The target is UPF0235 protein NSJP_0417 from Nitrospira.

Target sequence: MTTSLLCDGKDGTVLTIHLQPKSSRTAWVGKRGDALKVRVAAAPVDGEANDALIAFLAGEFDVAARAISIESGFTGRRKRLLIRGVSARQLEARLSRYGWW

Starting antibody Fv, numbered sequentially along each chain: VH: EVQLQESGPSLVKPSQTLSLTCSVTGDSLTYDEWSWIRKFPGNKLEYMGYIDYSGKTDYHPSLKSRISITRDTSKNQYYLQLNSVTTEDTATYYCARGNLKYWGQGTSVTVSS VL: DIVLTQSPATLSVTPGDSVSLSCRASQSVSQFLHWYQQKSHESPRLLIKYLEYRLSGIPSRFSGSGSGTDFTLSINSVETEDFGMYFCQQSKSDIYTFGGGTKLEIK

Backbone model:
């Protein structure tokens, strides 16, 4: 339905994330335009926030963390991530319980 | 839900090849990655390696010369071969999915003359 | 290799006691640290993923904390079904490693 949030990439699916830093824990916040919003506890320095985001998505998508890479936005709040070995439809199914699309 | 089940011999002679099968239901081997882990007597766990969604493998450095992990996606099974076994390979062998949330029941393998 | 050192090796407690199990990494594993329970004749059971995220179905008496190299699994008010082995595991490096385990046993 809303494939604008999830796009097929070369070896998997690309997901656009908007980070909200300085939160008490890492969690989904909701949809924001063409992105999904995730709050993170880590400071907005790229190392810790990026690791927290990867760990969170790996748990949510039930995949190994090494399948997830940041394709752009290493130092920014808006990030494109590739999740290898999964299709947009497979990820959409895992996120459908949240009712965002 | 994902379910994994190991099968294979419980006794292997030294110098032979240990061959184990993991049968997977509830998800496809072309999703995520699929691992082998073993637990030695004395409760030490060792991650042996994995095969990923595309068929690419990576192995524990101490095992690289004698380990092979393969798969058959049509049967939704993946396999462990460990060559030239010794008594030090006596362990319980587990198959598990990528983030190690889902494990098989384990299969006990004894290497003995 | 990233070495995970668990302490103590054995904890002897009475049901109702609260305990803390330690795991120390030889180098930073960031947030890629996980906790497992293994009872006799069972496979390992993932309790806590990525430091502090308890899996569905795991009782709230289990919690994880820590950062970088020093990690703790806490069990508030141990119940009889909690006795067994506990392992930490890191997924920072390409090849995962496990701690040596802590045995939680009845006093």
């Amino acid at each position: 339905m809303t494939t604008s949030l999830l796009c097929d990439g070369k070896d998997g699916t690309v997901l656009t994330i908007h980070l909200q830093p300085k939160s008490s824990r890492t969690a989904w916040v909701g949809k924001r335009g063409d992105a999904l919003k995730v709050r993170v506890a880590a400071a907005p320095v790229d190392g810790e926030a990026n690791d927290a985001l990867i760990a969170f998505l790996a748990g949510e998508f039930d995949v190994a963390a090494r399948a997830i890479s940041i394709e752009s936005g290493f130092t920014g709040r808006r990030k494109r991530l590739l999740i290898r070995g999964v299709s947009a439809r497979q990820l959409e199914a895992r996120l459908s319980r949240y009712g965002w699309w | 839900e994902v379910q994994l089940q190991e099968s294979g011999p419980s006794l292997v002679k030294p110098s032979q090849t240990l061959s184990l099968t993991c049968s997977v239901t509830g998800d496809s081997l072309t999703y995520d990655e699929w691992s082998w882990i073993r637990k030695f007597p004395g409760n030490k766990l060792e991650y042996m390696g994995y095969i990923d969604y595309s068929g690419k493998t990576d192995y524990h450095p101490s095992l690289k010369s004698r380990i092979s992990i393969t798969r058959d996606t049509s049967k939704n099974q993946y396999y462990l071969q460990l060559n030239s076994v010794t008594t030090e390979d006596t362990a319980t062998y587990y198959c598990a999915r990528g983030n190690l949330k889902y494990w098989g029941q384990g299969t006990s393998v004894t290497v003995s003359s | 290799d990233i070495v995970l050192t668990q302490s103590p090796a054995t904890l002897s407690v009475t049901p109702g006691d609260s305990v803390s199990l330690s795991c120390r990494a030889s180098q930073s594993v960031s947030q890629f640290l996980h906790w497992y329970q293994q009872k006799s004749h069972e496979s390992p059971r993932l309790l806590i993923k990525y430091l502090e995220y308890r899996l569905s179905g795991i009782p709230s008496r289990f919690s994880g904390s820590g950062s970088g190299t020093d990690f703790t699994l806490s069990i508030n008010s141990v119940e009889t079904e909690d006795f067994g082995m506990y392992f930490c595991q890191q997924s920072k490096s390409d090849i995962y490693t496990f701690g040596g385990g802590t045995k939680l046993e009845i006093k």

All structures and outcomes below are model predictions, and none has been checked by experiment.

## Round 1: light Gln31

Light p.Gln31Tyr, in CDR-L1, leaves predicted binding about the same. Glutamine contacts target Ala52, while the larger tyrosine also reaches Asp51 and hydrogen-bonds to Glu48. Heavy Tyr102 meanwhile loses its hydrogen bond to target Asp62, which may offset the gain. The starting design remains the template.

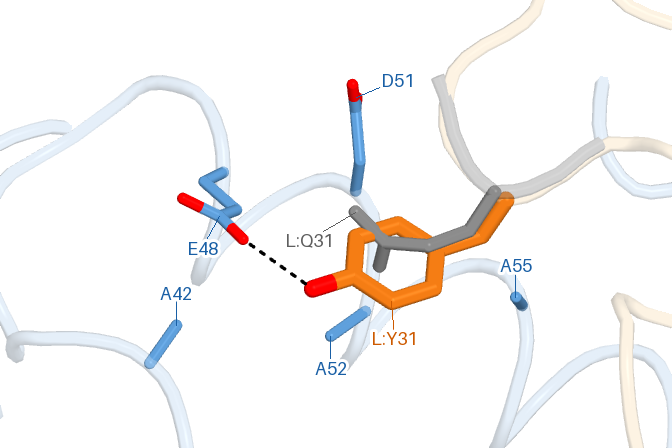
Light p.Gln31Tyr near target Glu48, Asp51 and Ala52, with the old side chain gray, the new one orange and target residues blue. Here and below, any dashes link polar atoms that lie close in one sampled model; a bond that most other predictions lack is treated as absent in the text.

## Round 2: light Phe32

With light p.Phe32Tyr, also in CDR-L1, computed binding goes down sharply. Phenylalanine rests against target Asp51, Ala55 and Ala65, but the variant cannot be placed reliably. This largely nonpolar site may have no room or partner for an added hydroxyl. Phe32 is retained.

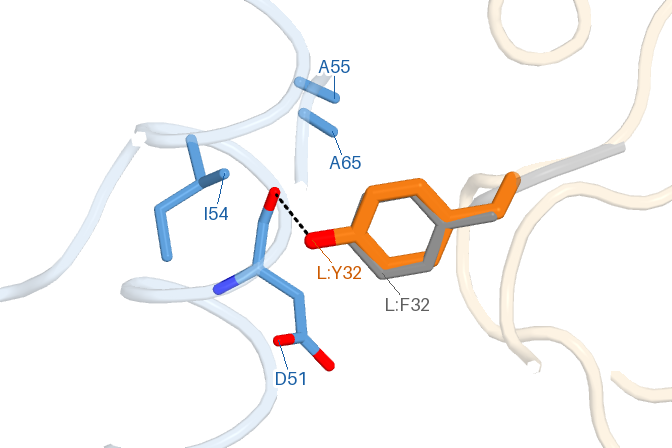
Light p.Phe32Tyr with target Asp51, Ile54, Ala55 and Ala65.

## Round 3: heavy Arg97

The predicted effect of heavy p.Arg97Met, in CDR-H3, is roughly neutral. Arginine forms a salt bridge and a backbone hydrogen bond with target Asp62, but lies near the like-charged Arg94. Methionine makes no lasting contact, and heavy Tyr31 loses its hold on target Phe61, Val63 and Val86. Possibly in compensation, heavy Lys101 pairs with Asp62 and light Lys49 bonds to the target Gly59 backbone. The template is unchanged.

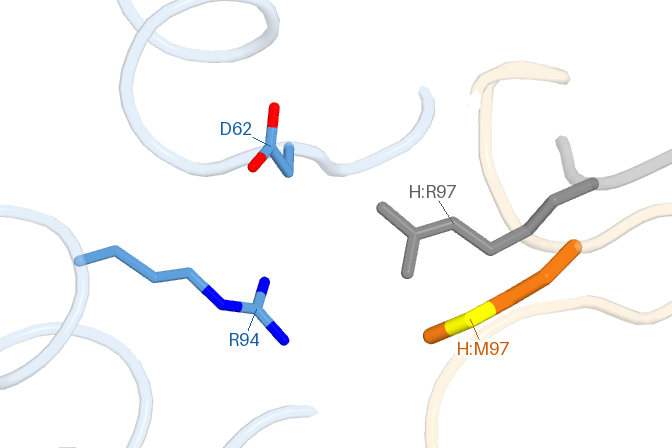
Heavy p.Arg97Met with target Asp62 and Arg94.

## Round 4: light Tyr50

Light p.Tyr50Asp, in CDR-L2, makes little difference to predicted binding. Both side chains lie against the helical target residue Ala55, so the aromatic ring appears dispensable in this template. The mutation is not adopted.

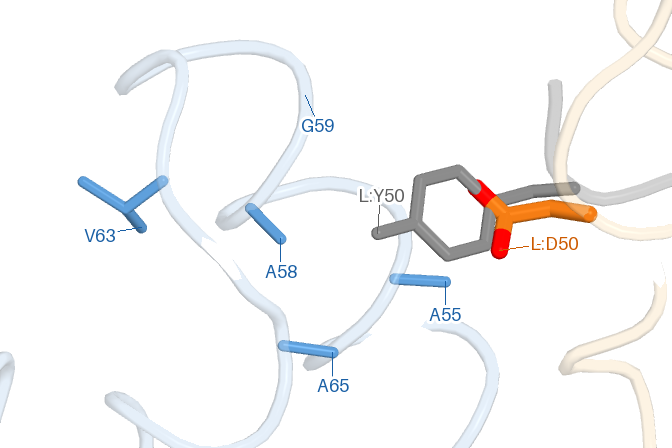
Light p.Tyr50Asp with target Ala55, Ala58 and Ala65.

## Round 5: heavy Tyr53

Computed binding holds steady with heavy p.Tyr53Phe, in CDR-H2. Phenylalanine keeps tyrosine's contacts with target Arg84 and Gly85 and also meets Asp11, suggesting that the hydroxyl contributes little. Elsewhere, heavy Lys101 gains a salt bridge to target Asp62 and light Lys49 a hydrogen bond to the Gly59 backbone, without net benefit. The template keeps Tyr53.

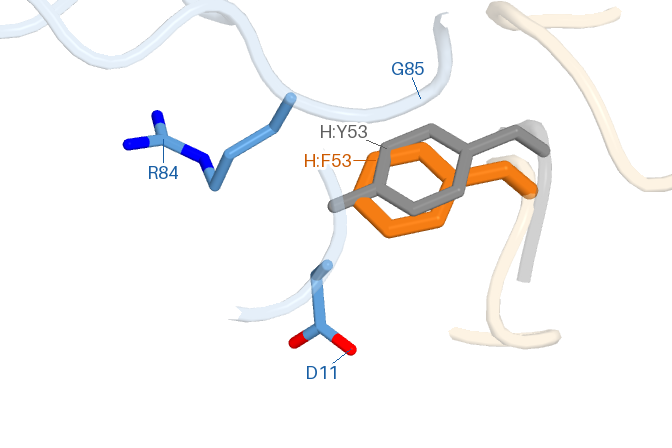
Heavy p.Tyr53Phe with target Asp11, Arg84 and Gly85.

## Round 6: light Phe32

For light p.Phe32Leu, predicted binding is much weaker. No dependable model of the complex emerges to show what replaces the ring's contacts with target Asp51, Ala55 and Ala65. Leucine is nonpolar but branched and smaller. Together with the tyrosine result, this suggests that the site needs phenylalanine's particular shape, and Phe32 stays.

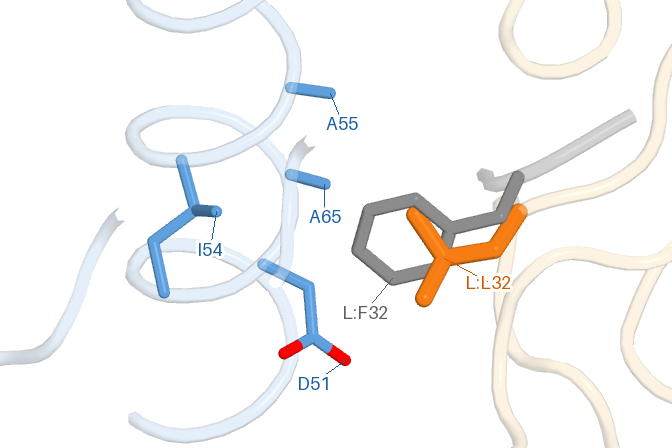
Light p.Phe32Leu with target Asp51, Ile54, Ala55 and Ala65.

## Round 7: light Lys49

Light p.Lys49Glu, a framework charge reversal, has a positive predicted effect. Lysine and glutamate both only graze target Gly59, so direct contacts do not explain it. The neighboring light Tyr50 now reaches target Ala65, which hints at an indirect improvement in the fit of CDR-L2. This variant becomes the template.

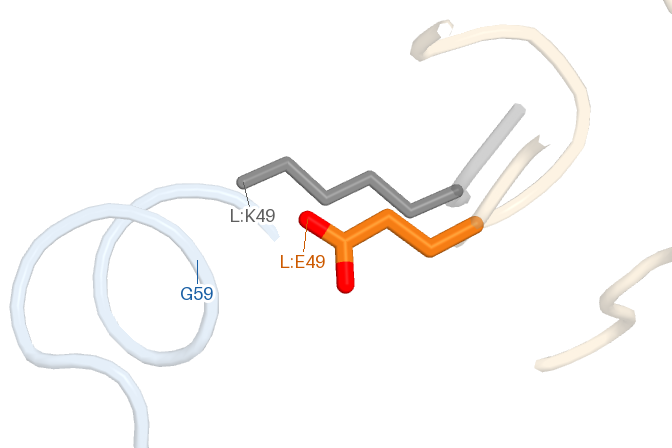
Light p.Lys49Glu with target Gly59.

## Round 8: heavy Asn99

Predicted binding is weaker with heavy p.Asn99Val, in CDR-H3. The asparagine amide hydrogen-bonds to target Asp62, whereas valine has no side-chain donor and instead leans on Ala64. That nonpolar contact apparently fails to repay the lost bond. The mutation is dropped.

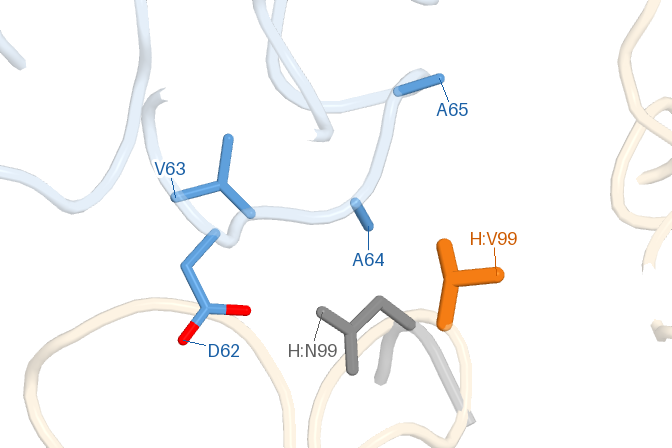
Heavy p.Asn99Val with target Asp62 and Ala64.

## Round 9: light Tyr50

Light p.Tyr50Trp sends computed binding steeply down. In the current template, tyrosine covers target Ala55, Ala58 and Ala65, while the variant's binding position is uncertain. Since the smaller aspartate was tolerated earlier, excess bulk against these helices is a plausible cause. Tyr50 is kept.

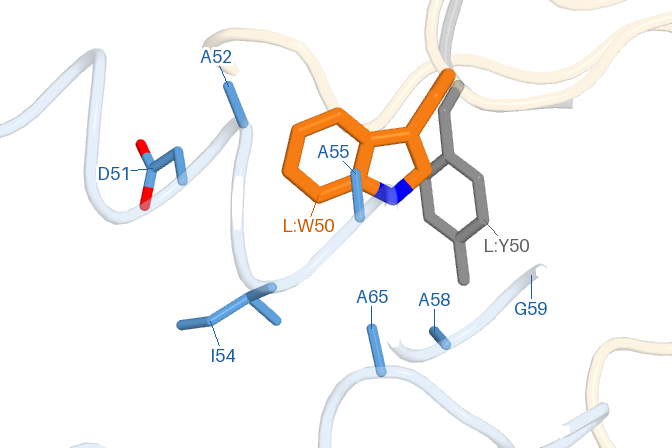
Light p.Tyr50Trp laid onto the template's pose, with target Ala55, Ala58 and Ala65.

## Round 10: light Asp94

The predicted effect of light p.Asp94Thr, in CDR-L3, is negative. Both residues hydrogen-bond to target Arg66 through their own backbone, so the contacts do not account for the difference. Losing a negative charge near that arginine may be responsible. The template retains Asp94.

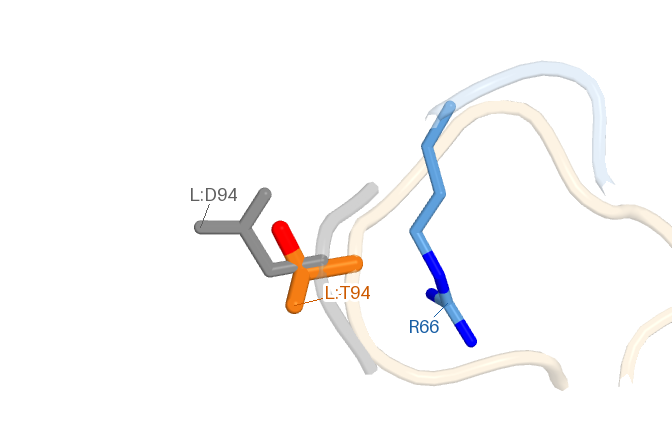
Light p.Asp94Thr with target Arg66.

## Round 11: heavy Tyr50

Heavy p.Tyr50Arg, in CDR-H2, gives far weaker predicted binding. Tyrosine lies against target Arg66, and the variant has no trustworthy modelled pose. An aromatic ring suits an arginine neighbor, whereas another positive charge would probably repel it and compete for heavy Glu33, its salt-bridge partner. The mutation is discarded.

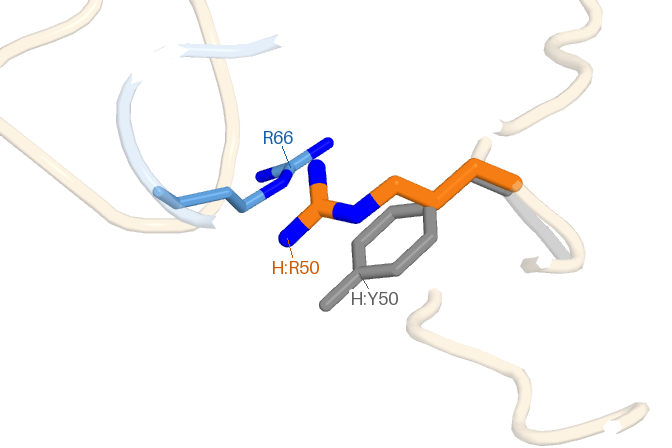
Heavy p.Tyr50Arg laid onto the template's pose, with target Arg66.

## Round 12: heavy Lys101

Computed binding drops markedly with heavy p.Lys101Asn, in CDR-H3. Lysine only brushes target Asp62 in the template, too little to explain why the variant cannot be confidently positioned. It does form a salt bridge there in other variants, so its charge may matter, as may its influence on loop shape. Lys101 remains.

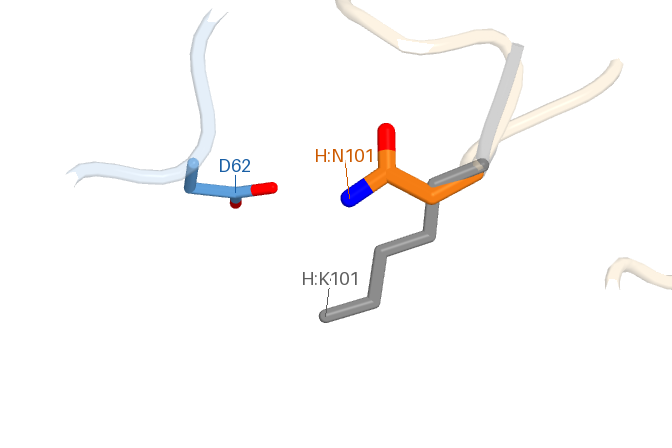
Heavy p.Lys101Asn laid onto the template's pose, with target Asp62.

## Round 13: light Ser30

Light p.Ser30Ile, in CDR-L1, has a strongly negative predicted effect. Serine hydrogen-bonds to target Asp51, and the variant's placement is unresolved. Isoleucine cannot supply that bond and would presumably crowd the carboxylate with a nonpolar group. The template is left as it is.

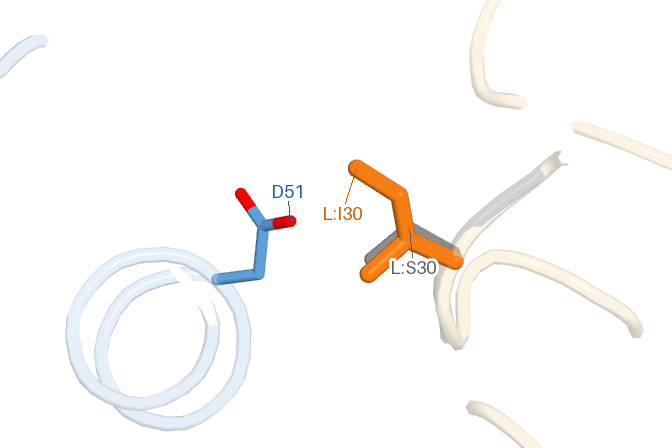
Light p.Ser30Ile laid onto the template's pose, with target Asp51.

## Round 14: heavy Tyr31

With heavy p.Tyr31Arg, in CDR-H1, predicted binding becomes much weaker. Tyrosine contacts target Val63, Val86 and Gln90 and hydrogen-bonds to Arg94 and the Phe61 backbone. Arginine keeps only the Gln90 contact, probably because it suits neither the valines nor the positive Arg94.

Elsewhere, heavy Tyr102 loses its packing against target Asp62, and light Gln31 its bond to the target Glu48 backbone. Heavy Arg97 is no longer close to target Arg94, but any relief is insufficient. Tyr31 is retained.

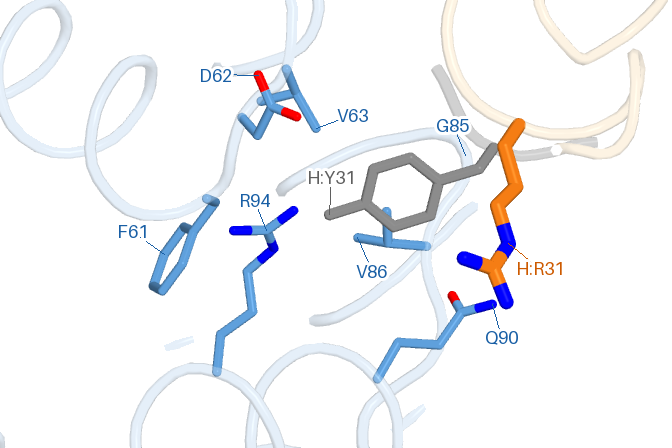
Heavy p.Tyr31Arg with target Phe61, Val63, Val86, Gln90 and Arg94.

## Round 15: heavy Tyr53

Computed binding goes up with heavy p.Tyr53His. Histidine preserves the template's contacts with target Asp11, Arg84 and Gly85, and adds hydrogen bonds to the side chain and backbone of Asp11. Because phenylalanine brought no gain earlier, the benefit likely comes from the ring nitrogens rather than from removing the hydroxyl. The mutation joins light Glu49 in the template.

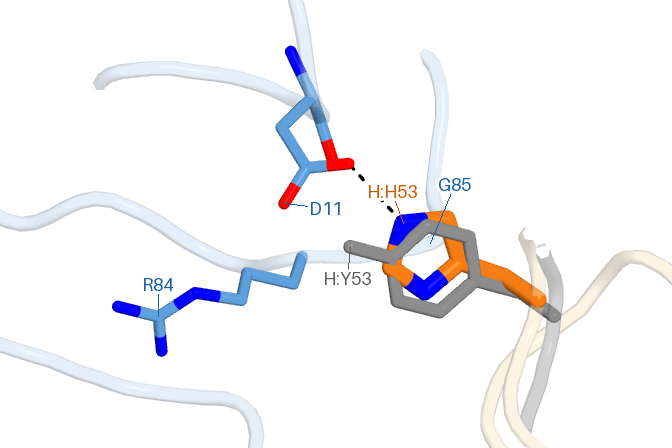
Heavy p.Tyr53His with target Asp11, Arg84 and Gly85.

## Round 16: light Ser93

For light p.Ser93Asp, in CDR-L3, the predicted effect is large and negative. Serine has only a marginal contact with target Arg66. The binder shifts in the variant, leaving aspartate just within reach of target Arg77, while heavy Lys101 loses its salt bridge to target Asp62 and heavy Tyr102 its packing there. The local contacts do not explain the shift, though a new charge beside light Asp94 might disturb the loop. Ser93 stays.

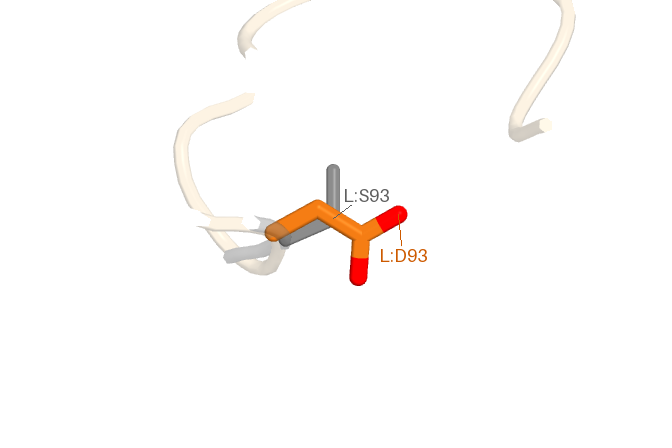
Light p.Ser93Asp, with the old binder laid onto the new pose and no target residue near enough to draw.

## Round 17: heavy Asp32

Heavy p.Asp32Tyr, in CDR-H1, makes predicted binding stronger. Aspartate contacts target Val63 and hydrogen-bonds to the Ala64 backbone. Tyrosine gives up that bond but spans Val63 and Val86, and the backbone-to-backbone bond with Gly85 persists.

Heavy Tyr31 gains contact with target Gly85 while leaving both valines and the Phe61 backbone, and light Phe32 gains contact with target Ala55. The new ring seems to take over the valine patch, which should suit it better than a carboxylate. The mutation is carried forward.

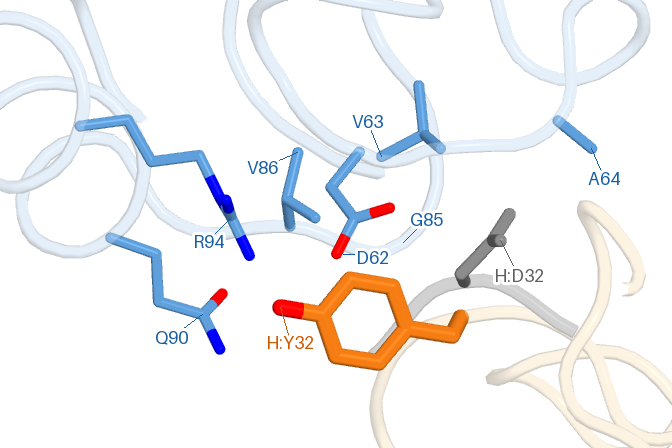
Heavy p.Asp32Tyr with target Val63, Ala64, Gly85 and Val86.

## Final design and target preferences

The best design combines light p.Lys49Glu, heavy p.Tyr53His and heavy p.Asp32Tyr. Its predicted binding is far stronger than that of the starting design, and its interface is modelled with confidence.

Final sequence: VH: EVQLQESGPSLVKPSQTLSLTCSVTGDSLTYYEWSWIRKFPGNKLEYMGYIDHSGKTDYHPSLKSRISITRDTSKNQYYLQLNSVTTEDTATYYCARGNLKYWGQGTSVTVSS VL: DIVLTQSPATLSVTPGDSVSLSCRASQSVSQFLHWYQQKSHESPRLLIEYLEYRLSGIPSRFSGSGSGTDFTLSINSVETEDFGMYFCQQSKSDIYTFGGGTKLEIK

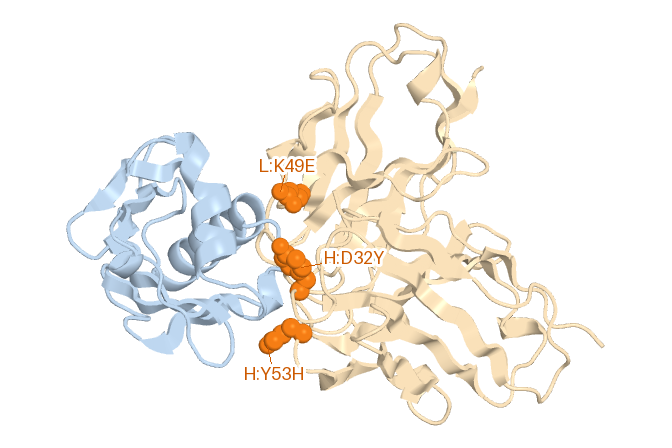
The final complex, with the target pale blue, the binder pale orange and side chains that differ from the start as orange spheres.

The predictions favor aromatic rings on the target's nonpolar patches: heavy Tyr32 on Val63 and Val86, with heavy Tyr31 alongside at Gly85 and Gln90, and light Phe32 on Ile54, Ala55 and Ala65. Light position 50 tolerates a smaller residue, at least in the starting design. Glutamate is preferred to lysine at light position 49, for unclear reasons.

At the target's acidic residues, the predictions favor hydrogen-bond donors: heavy His53 at Asp11, light Ser30 at Asp51, and heavy Asn99 at Asp62. Heavy Arg97 and Tyr102 also engage Asp62, although Arg97 appears replaceable. Target Arg66 is best served by acidic and aromatic neighbors, namely heavy Glu33, Tyr47 and Tyr50 and light Asp94 and Tyr96.

The models argue against positive charges facing target Arg66 or Arg94, nonpolar replacements for the donors at light 30 and heavy 99, tyrosine or leucine at light 32, and tryptophan at light 50. They also favor keeping heavy Lys101 and light Ser93, where mutation carries a large predicted cost despite little direct contact with the target.